Biochemist: What surface does this 64-residue minibinder cover on its target, a CoA-binding protein from Eubacteriales?

Target: MLEEMMLKEKVWAVVGANQNQEKYGNMIYHKLKRKGYDTYAVNARYDTVDGDPCYPDLSSVPAKIRVVNLVVNPRIGKGFIEEAARLGIPYVWFQPGTYSDELGELAEQLGLQVVQACVLVATR

Starting binder: DKYEDLKLIARQYFELNPDEIEVQPPEQFNNFKKWAMKELGLTEKEFDKIFKKEFEKFKKKKLQ

Co-folded model of the target and the binder:
């Protein structure tokens, strides 16, 4: 099952990681770290998230990302899907509220494998 | 439990799509609803009850 395959991957990028502990981008970032994933914060608005480096894009992350976890509005997510494909990243995980038919079709056309799921539910 | 999970995913939906309070794009919301019901094993009645409650909470915060 594709979701389970993604959860077995070690290196994750959280696109939309946030400094505000009340935002889901913050909660998701920390949940993945607590579960032992090698997790990178991606958000062009910040240099750090809770003292950890925050990267402006996927290409600046100093690791070979396997799963892009989208925690951004679909309008913002489009560019990250395109960047993921250019970098040869195999997997995109759409959090609730981040998916659209347009983005699903785009990801399929670019050869990306995608799921709609919630990390906070899936990693309990 | 599946009801707490629905609250969690609904809050994420609202946080990322705050401008949809007065307008609901039929396709995006319908896709979310169908996905959530299938993922959590919820009937439409169960989904609607909890989602409406969370939506009202979100509307109150946005108007602040």
């Amino acid at each position: 099952m594709l979701e389970e395959m993604m959860l077995k991957e070690k290196v994750w990028a959280v696109v939309g990681a946030n400094q505000n502990q009340e935002k889901y981008g913050n909660m998701i970032y920390h949940k993945l770290k607590r579960k032992g994933y090698d997790t990178y914060a991606v958000n062009a608005r910040y240099d750090t998230v809770d003292g950890d480096p925050c990267y402006p894009d996927l290409s600046s992350v100093p690791a070979k990302i396997r799963v892009v976890n989208l925690v951004v509005n679909p309008r913002i997510g489009k560019g990250f899907i395109e960047e993921a494909a250019r970098l040869g990243i195999p997997y995109v995980w759409f959090q609730p509220g981040t998916y659209s038919d347009e983005l699903g079709e785009l990801a399929e056309q670019l050869g990306l494998q995608v799921v709609q799921a919630c990390v906070l539910v899936a990693t309990r | 439990d599946k009801y707490e999970d629905l609250k969690l995913i609904a809050r994420q939906y609202f946080e990322l799509n705050p401008d949809e309070i007065e307008v609901q794009p039929p396709e995006q919301f319908n896709n979310f609803k169908k996905w959530a019901m299938k993922e959590l094993g919820l009937t439409e009645k169960e989904f609607d009850k909890i989602f409406k409650k969370e939506f009202e909470k979100f509307k109150k915060k946005k108007l602040q």

Structural biologist: Mostly loops and the edges of helices. The binder's first helix runs across target Y24, V71, P96 and V121, while its second reaches target D101 and Q116. All structures and binding outcomes here are computed, and none has been checked by experiment.

Biochemist: What does E15I do in the binder's first helix?

Structural biologist: E15 rests against target K23 and Y24 and hydrogen-bonds to the Y24 backbone. The variant ranks worse. Isoleucine keeps only the Y24 packing, and its inability to form that hydrogen bond probably explains the drop.

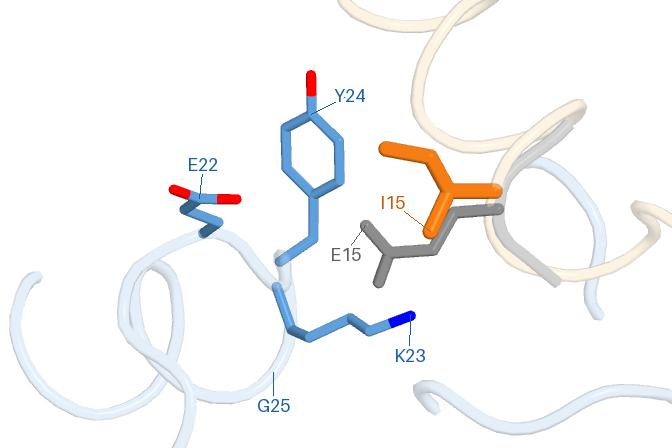
E15I beside target K23 and Y24, with the old side chain gray, the new one orange and target residues blue. These views use one predicted model apiece and draw its polar contacts as dashes; the text goes by what most predictions agree on, which may be fewer bonds.

Biochemist: And L16I, next door?

Structural biologist: L16 touches target V71 and V72, and its backbone bonds to N73. Predicted binding is improved, so this becomes the parent sequence, on which further substitutions are made. Isoleucine contacts target V71, N73 and T98. Branching closer to the backbone may fit better between these loops.

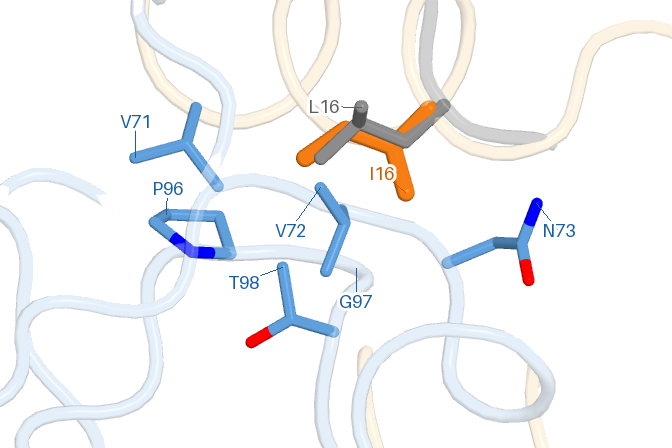
L16I among target V71, V72, N73 and T98.

Biochemist: What about I9Y?

Structural biologist: I9, in the first helix, lies against target P96 and C118. The variant is expected to be a stronger binder, and Y9 is kept. Tyrosine holds both contacts and reaches target V121, suggesting that a ring covers more of this nonpolar patch.

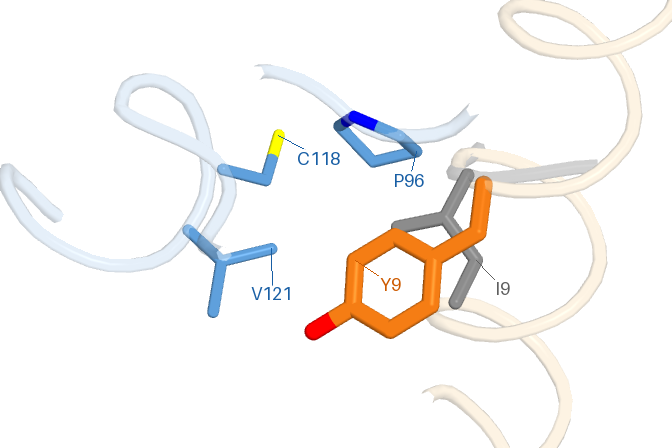
I9Y with target P96, C118 and V121.

Biochemist: How does L8I fare?

Structural biologist: L8 meets target Y24 and L120. Predicted binding is about unchanged, and leucine stays. Isoleucine only grazes the target, and binder Y9 loses its V121 contact. The contacts don't explain why this looser packing is tolerated.

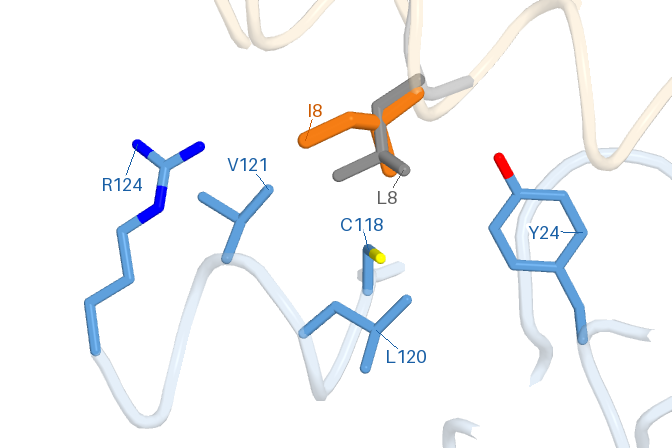
L8I near target Y24, L120 and V121.

Biochemist: What happens with Y13L+E15G+E27V?

Structural biologist: Y13 touches target G97, E15 engages K23 and Y24, and E27, in the second helix, sits near the similarly charged target D101. This variant is far less likely to bind, by the model, and cannot be placed reliably on the target. Glycine may loosen the helix while removing a hydrogen bond, but the substitutions can't be judged separately.

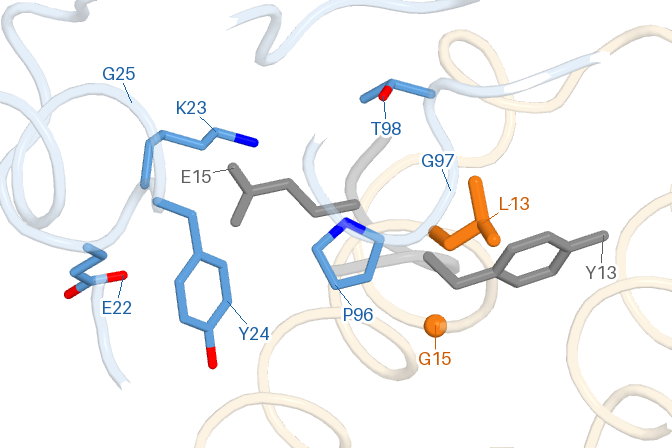
Y13L and E15G laid onto the parent sequence's pose, near target K23, Y24 and G97.

Biochemist: And N17G, in the loop after the first helix?

Structural biologist: N17 hydrogen-bonds to the backbone of target G97. Computed binding goes down sharply. Glycine makes a backbone bond to target N73 instead, and binder I16 loses its N73 contact. The asparagine side chain probably anchors a loop that glycine leaves too flexible.

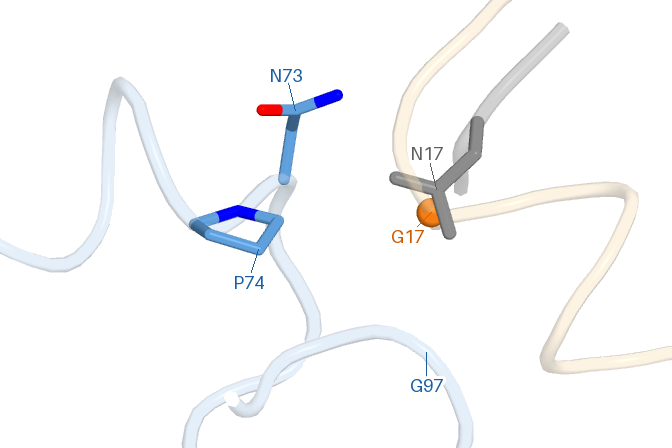
N17G with target N73, P74 and G97.

Biochemist: What does E15P give?

Structural biologist: It replaces the glutamate that contacts target K23 and bonds to the Y24 backbone. The variant ranks far worse, with no dependable bound arrangement. Proline cannot supply that bond and likely distorts the helix too.

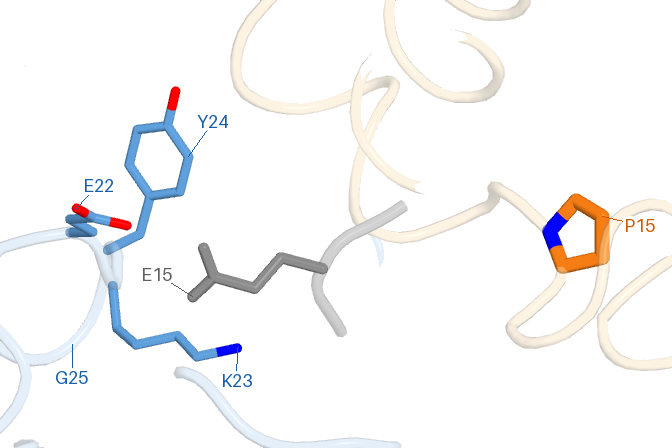
E15P overlaid on the parent sequence's pose, beside target K23 and Y24.

Biochemist: How about E27S?

Structural biologist: E27 puts a negative charge near target D101. The variant ranks about the same and isn't kept. Serine removes the charge but hardly reaches D101, so that repulsion may cost little.

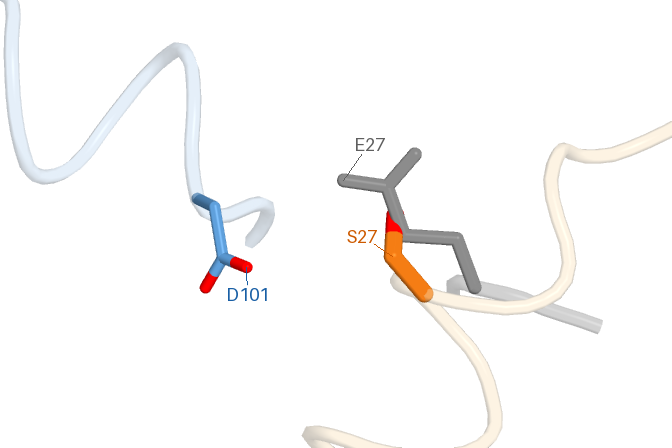
E27S near target D101.

Biochemist: And Q12M+E27D+Q28L?

Structural biologist: Q12 touches target Y24 and P96 and hydrogen-bonds to Q95. In the second helix, E27 neighbors target D101, while Q28 touches P74 and bonds to the G97 backbone. Computed binding goes up, and all three substitutions enter the parent sequence.

M12 nestles among target Y24, I28, Q95 and P96. D27 contacts target S100 and bonds to the D101 backbone despite the like charge, and L28 lies against P74 and G97. Binder I16 gains target V72, while binder D5 loses V121. Added nonpolar packing plausibly outweighs the glutamines' lost hydrogen bonds, though no substitution can be credited alone.

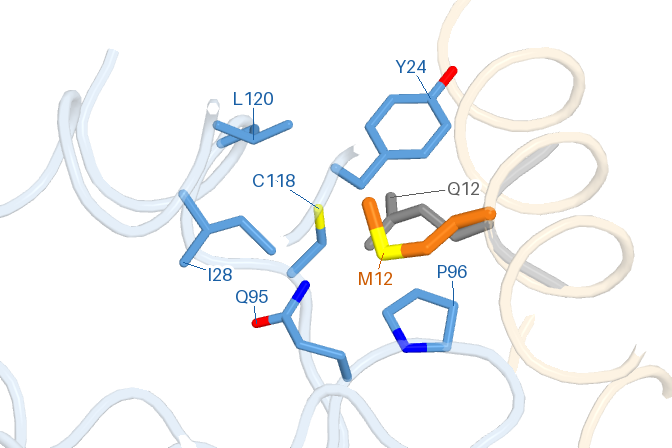
Q12M among target Y24, I28, Q95 and P96.

Biochemist: What comes of Y9F+R11P+L28M?

Structural biologist: Y9 covers target P96, C118 and V121, R11 leans on Y24, and L28 meets P74 and G97. Predicted binding is greatly reduced. F9 and P11 retain their partners, but M28 loses G97, and binder M12 trades target I28 and Q95 for L120. Proline disturbing the first helix is a likely cause, though it isn't isolated here.

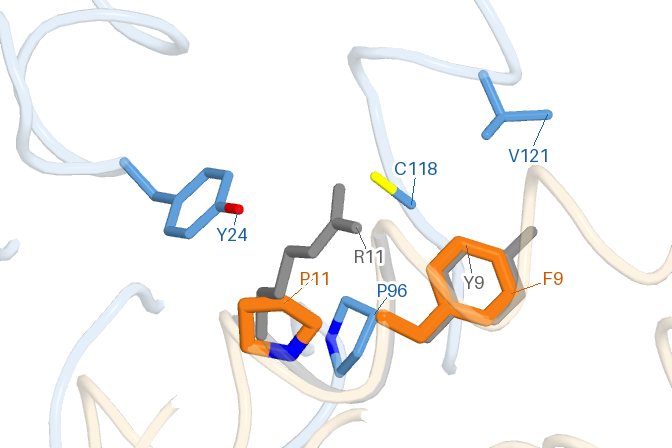
Y9F and R11P with target Y24, P96, C118 and V121.

Biochemist: What about K53E, in the third helix?

Structural biologist: K53 has no lasting contact with the target. Computed binding stays about level, and lysine remains. E53 makes no lasting contact either, which probably explains the tolerance. A salt bridge appears between binder E20 and target R75, without evident benefit.

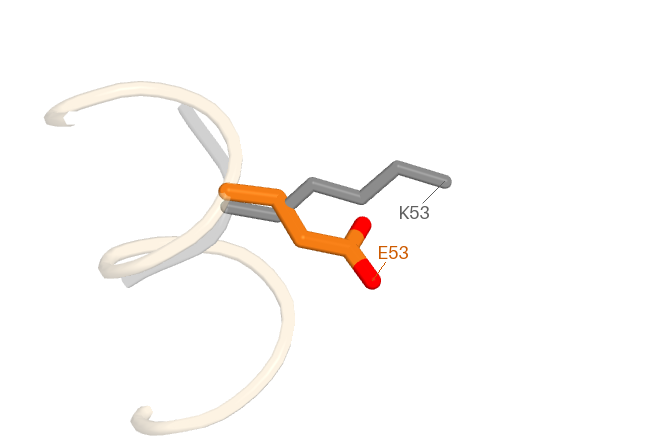
K53E, with no target residue close enough to draw.

Biochemist: And W35T+K38R+K53E?

Structural biologist: W35, in the second helix, spans target P96, Q116 and A117 and bonds to the Q116 backbone; neither lysine consistently meets the target. The ranking is about the same, so the parent sequence stands. T35 touches and hydrogen-bonds to Q116, R38 bonds to its backbone, and E53 stays clear. Binder D5 and E39 pick up target V121 and A117, respectively. These gains may offset losing the large ring.

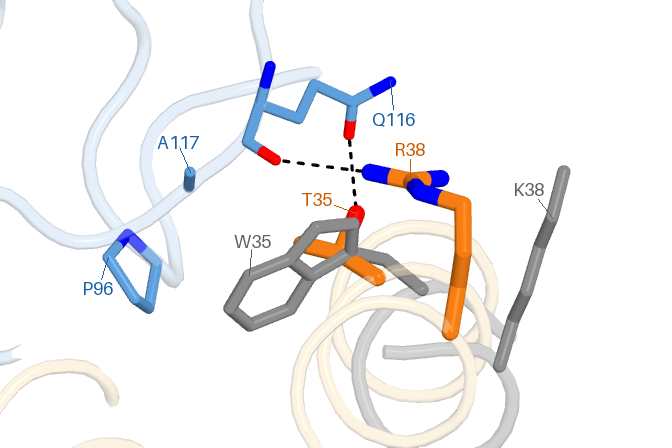
W35T and K38R beside target P96, Q116 and A117.

Biochemist: How does Y9I+I16L+L28Q compare?

Structural biologist: These restore starting residues where Y9 touches target P96, C118 and V121, I16 touches V71, V72 and T98, and L28 touches P74 and G97. The variant is expected to be a weaker binder. I9 misses V121 and L16 keeps only V71. Q28 regains its G97 hydrogen bond, but binder D27 loses target S100 and its bond to D101. Thinner packing overall is the likely cost.

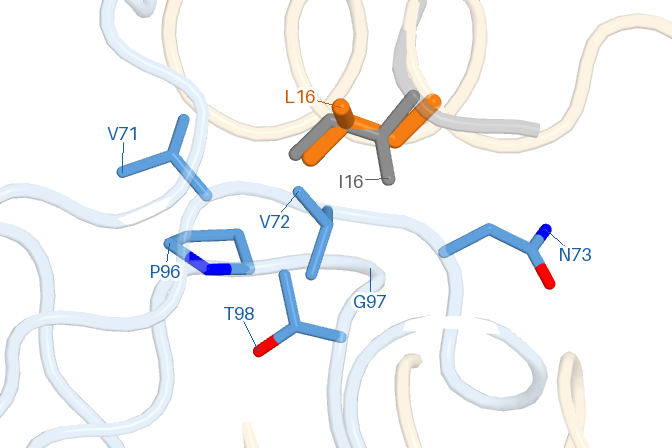
I16L with target V71, V72 and T98.

Biochemist: And Y9I+D27E+L28Q?

Structural biologist: Y9 and L28 begin with those same contacts, while D27 meets target S100 and D101. This variant ranks worse. I9 again lacks V121, Q28 bonds to G97, and E27 keeps the D101 backbone bond but loses S100. Since I16 is still present, the result suggests that these other positions matter as a group.

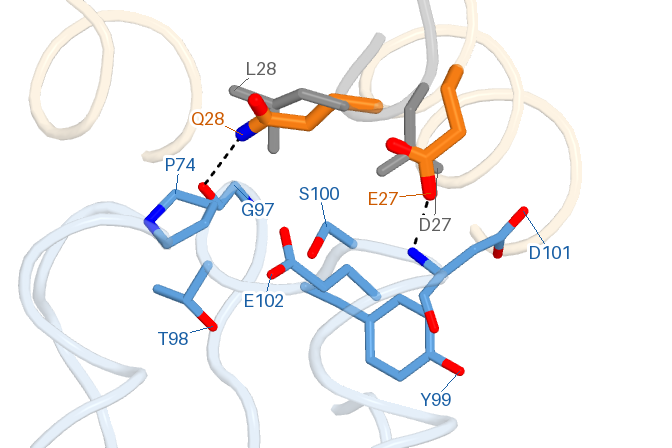
D27E and L28Q near target P74, G97, S100 and D101.

Biochemist: What does Y9F do alone?

Structural biologist: The tyrosine sits against target P96, C118 and V121. Predicted binding is essentially unchanged, and Y9 stays. Phenylalanine keeps those contacts, and binder E20 pairs with target R75. The ring therefore seems to matter more than the hydroxyl, which points to R11P, L28M or the combination for the earlier drop.

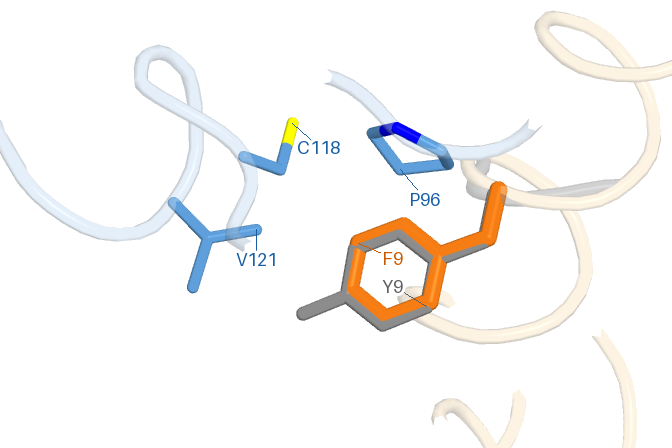
Y9F with target P96, C118 and V121.

Biochemist: What about L8P+D27P+F32L?

Structural biologist: L8 contacts target Y24 and L120, D27 contacts S100 and D101, and F32 touches P96. The variant is expected to be a much weaker binder. P8 and L32 only brush the target, and P27 has no stable contact. Binder Y9 gains target A117, but binder N31 loses its bond to D101, and W35 loses P96 and A117. A proline in each contacting helix may deform both, although the smaller side chain at 32 could contribute.

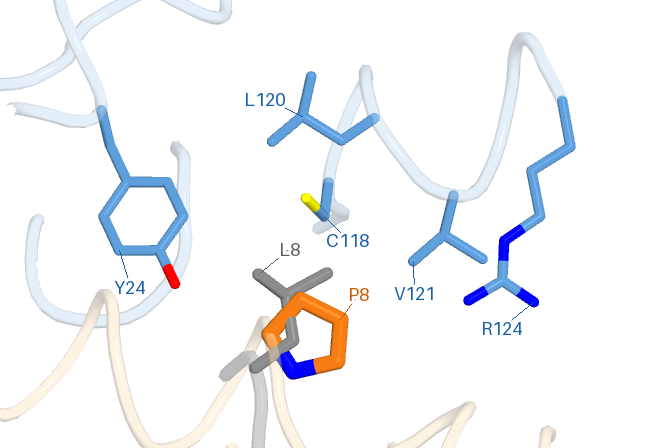
L8P near target Y24, L120, V121 and R124.

Biochemist: And E15Q?

Structural biologist: E15 lies along target K23 and Y24, bonding to the Y24 backbone. Computed binding holds about steady, and glutamate is retained. Glutamine preserves those contacts and adds a bond to the target E22 backbone, while binder E20 pairs with target R75. Alongside the isoleucine, glycine and proline variants, this suggests that hydrogen bonding matters here more than charge.

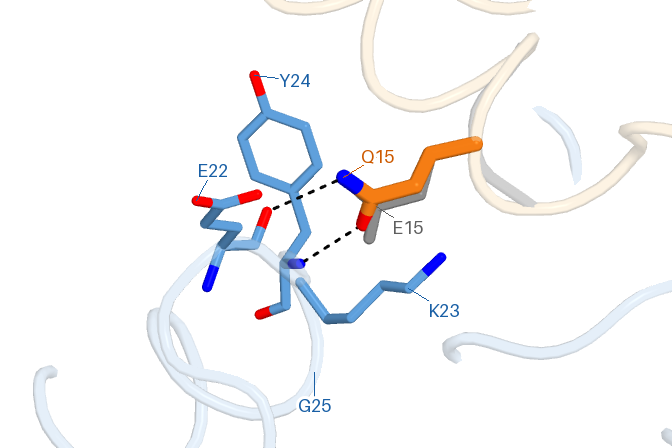
E15Q beside target E22, K23 and Y24.

Biochemist: Which design is best overall?

Structural biologist: The one carrying I9Y+Q12M+L16I+E27D+Q28L. It ranks far better than the starting binder, and its interface is predicted with confidence.

Final binder: DKYEDLKLYARMYFEINPDEIEVQPPDLFNNFKKWAMKELGLTEKEFDKIFKKEFEKFKKKKLQ

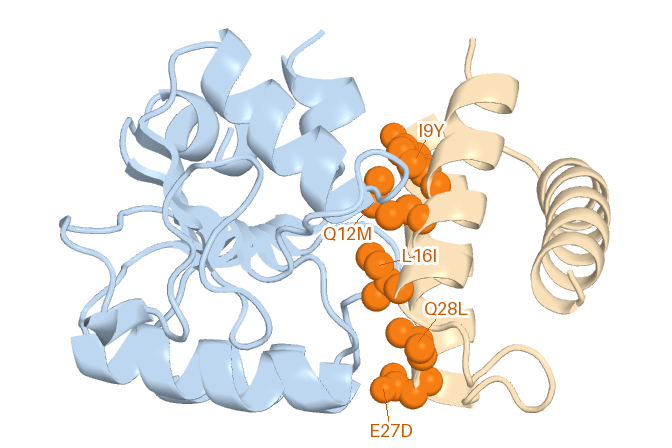
The whole final complex, with the target pale blue, the binder pale orange and side chains that differ from the start as orange spheres.

Biochemist: So what does this target want from a binder?

Structural biologist: The predictions favor nonpolar packing along the first helix: an aromatic ring at binder position 9 over target P96, C118 and V121, and isoleucine at 16 between target V71 and T98. Methionine at 12, reaching target Y24 and I28, is favored as part of a set with aspartate at 27 and leucine at 28.

They also favor polar side chains that bond to the target's backbone: glutamate or glutamine at binder position 15 for Y24, and asparagine at 17 for G97. Binder W35 covers the area around target Q116, though threonine is tolerated there alongside K38R+K53E. Removing the charge at 27 or reversing it at 53 brings no predicted gain.

The changes to avoid are stripping the hydrogen-bonding side chains from 15 or 17 and putting proline in the contacting helices, since every variant with such a proline ranks far worse.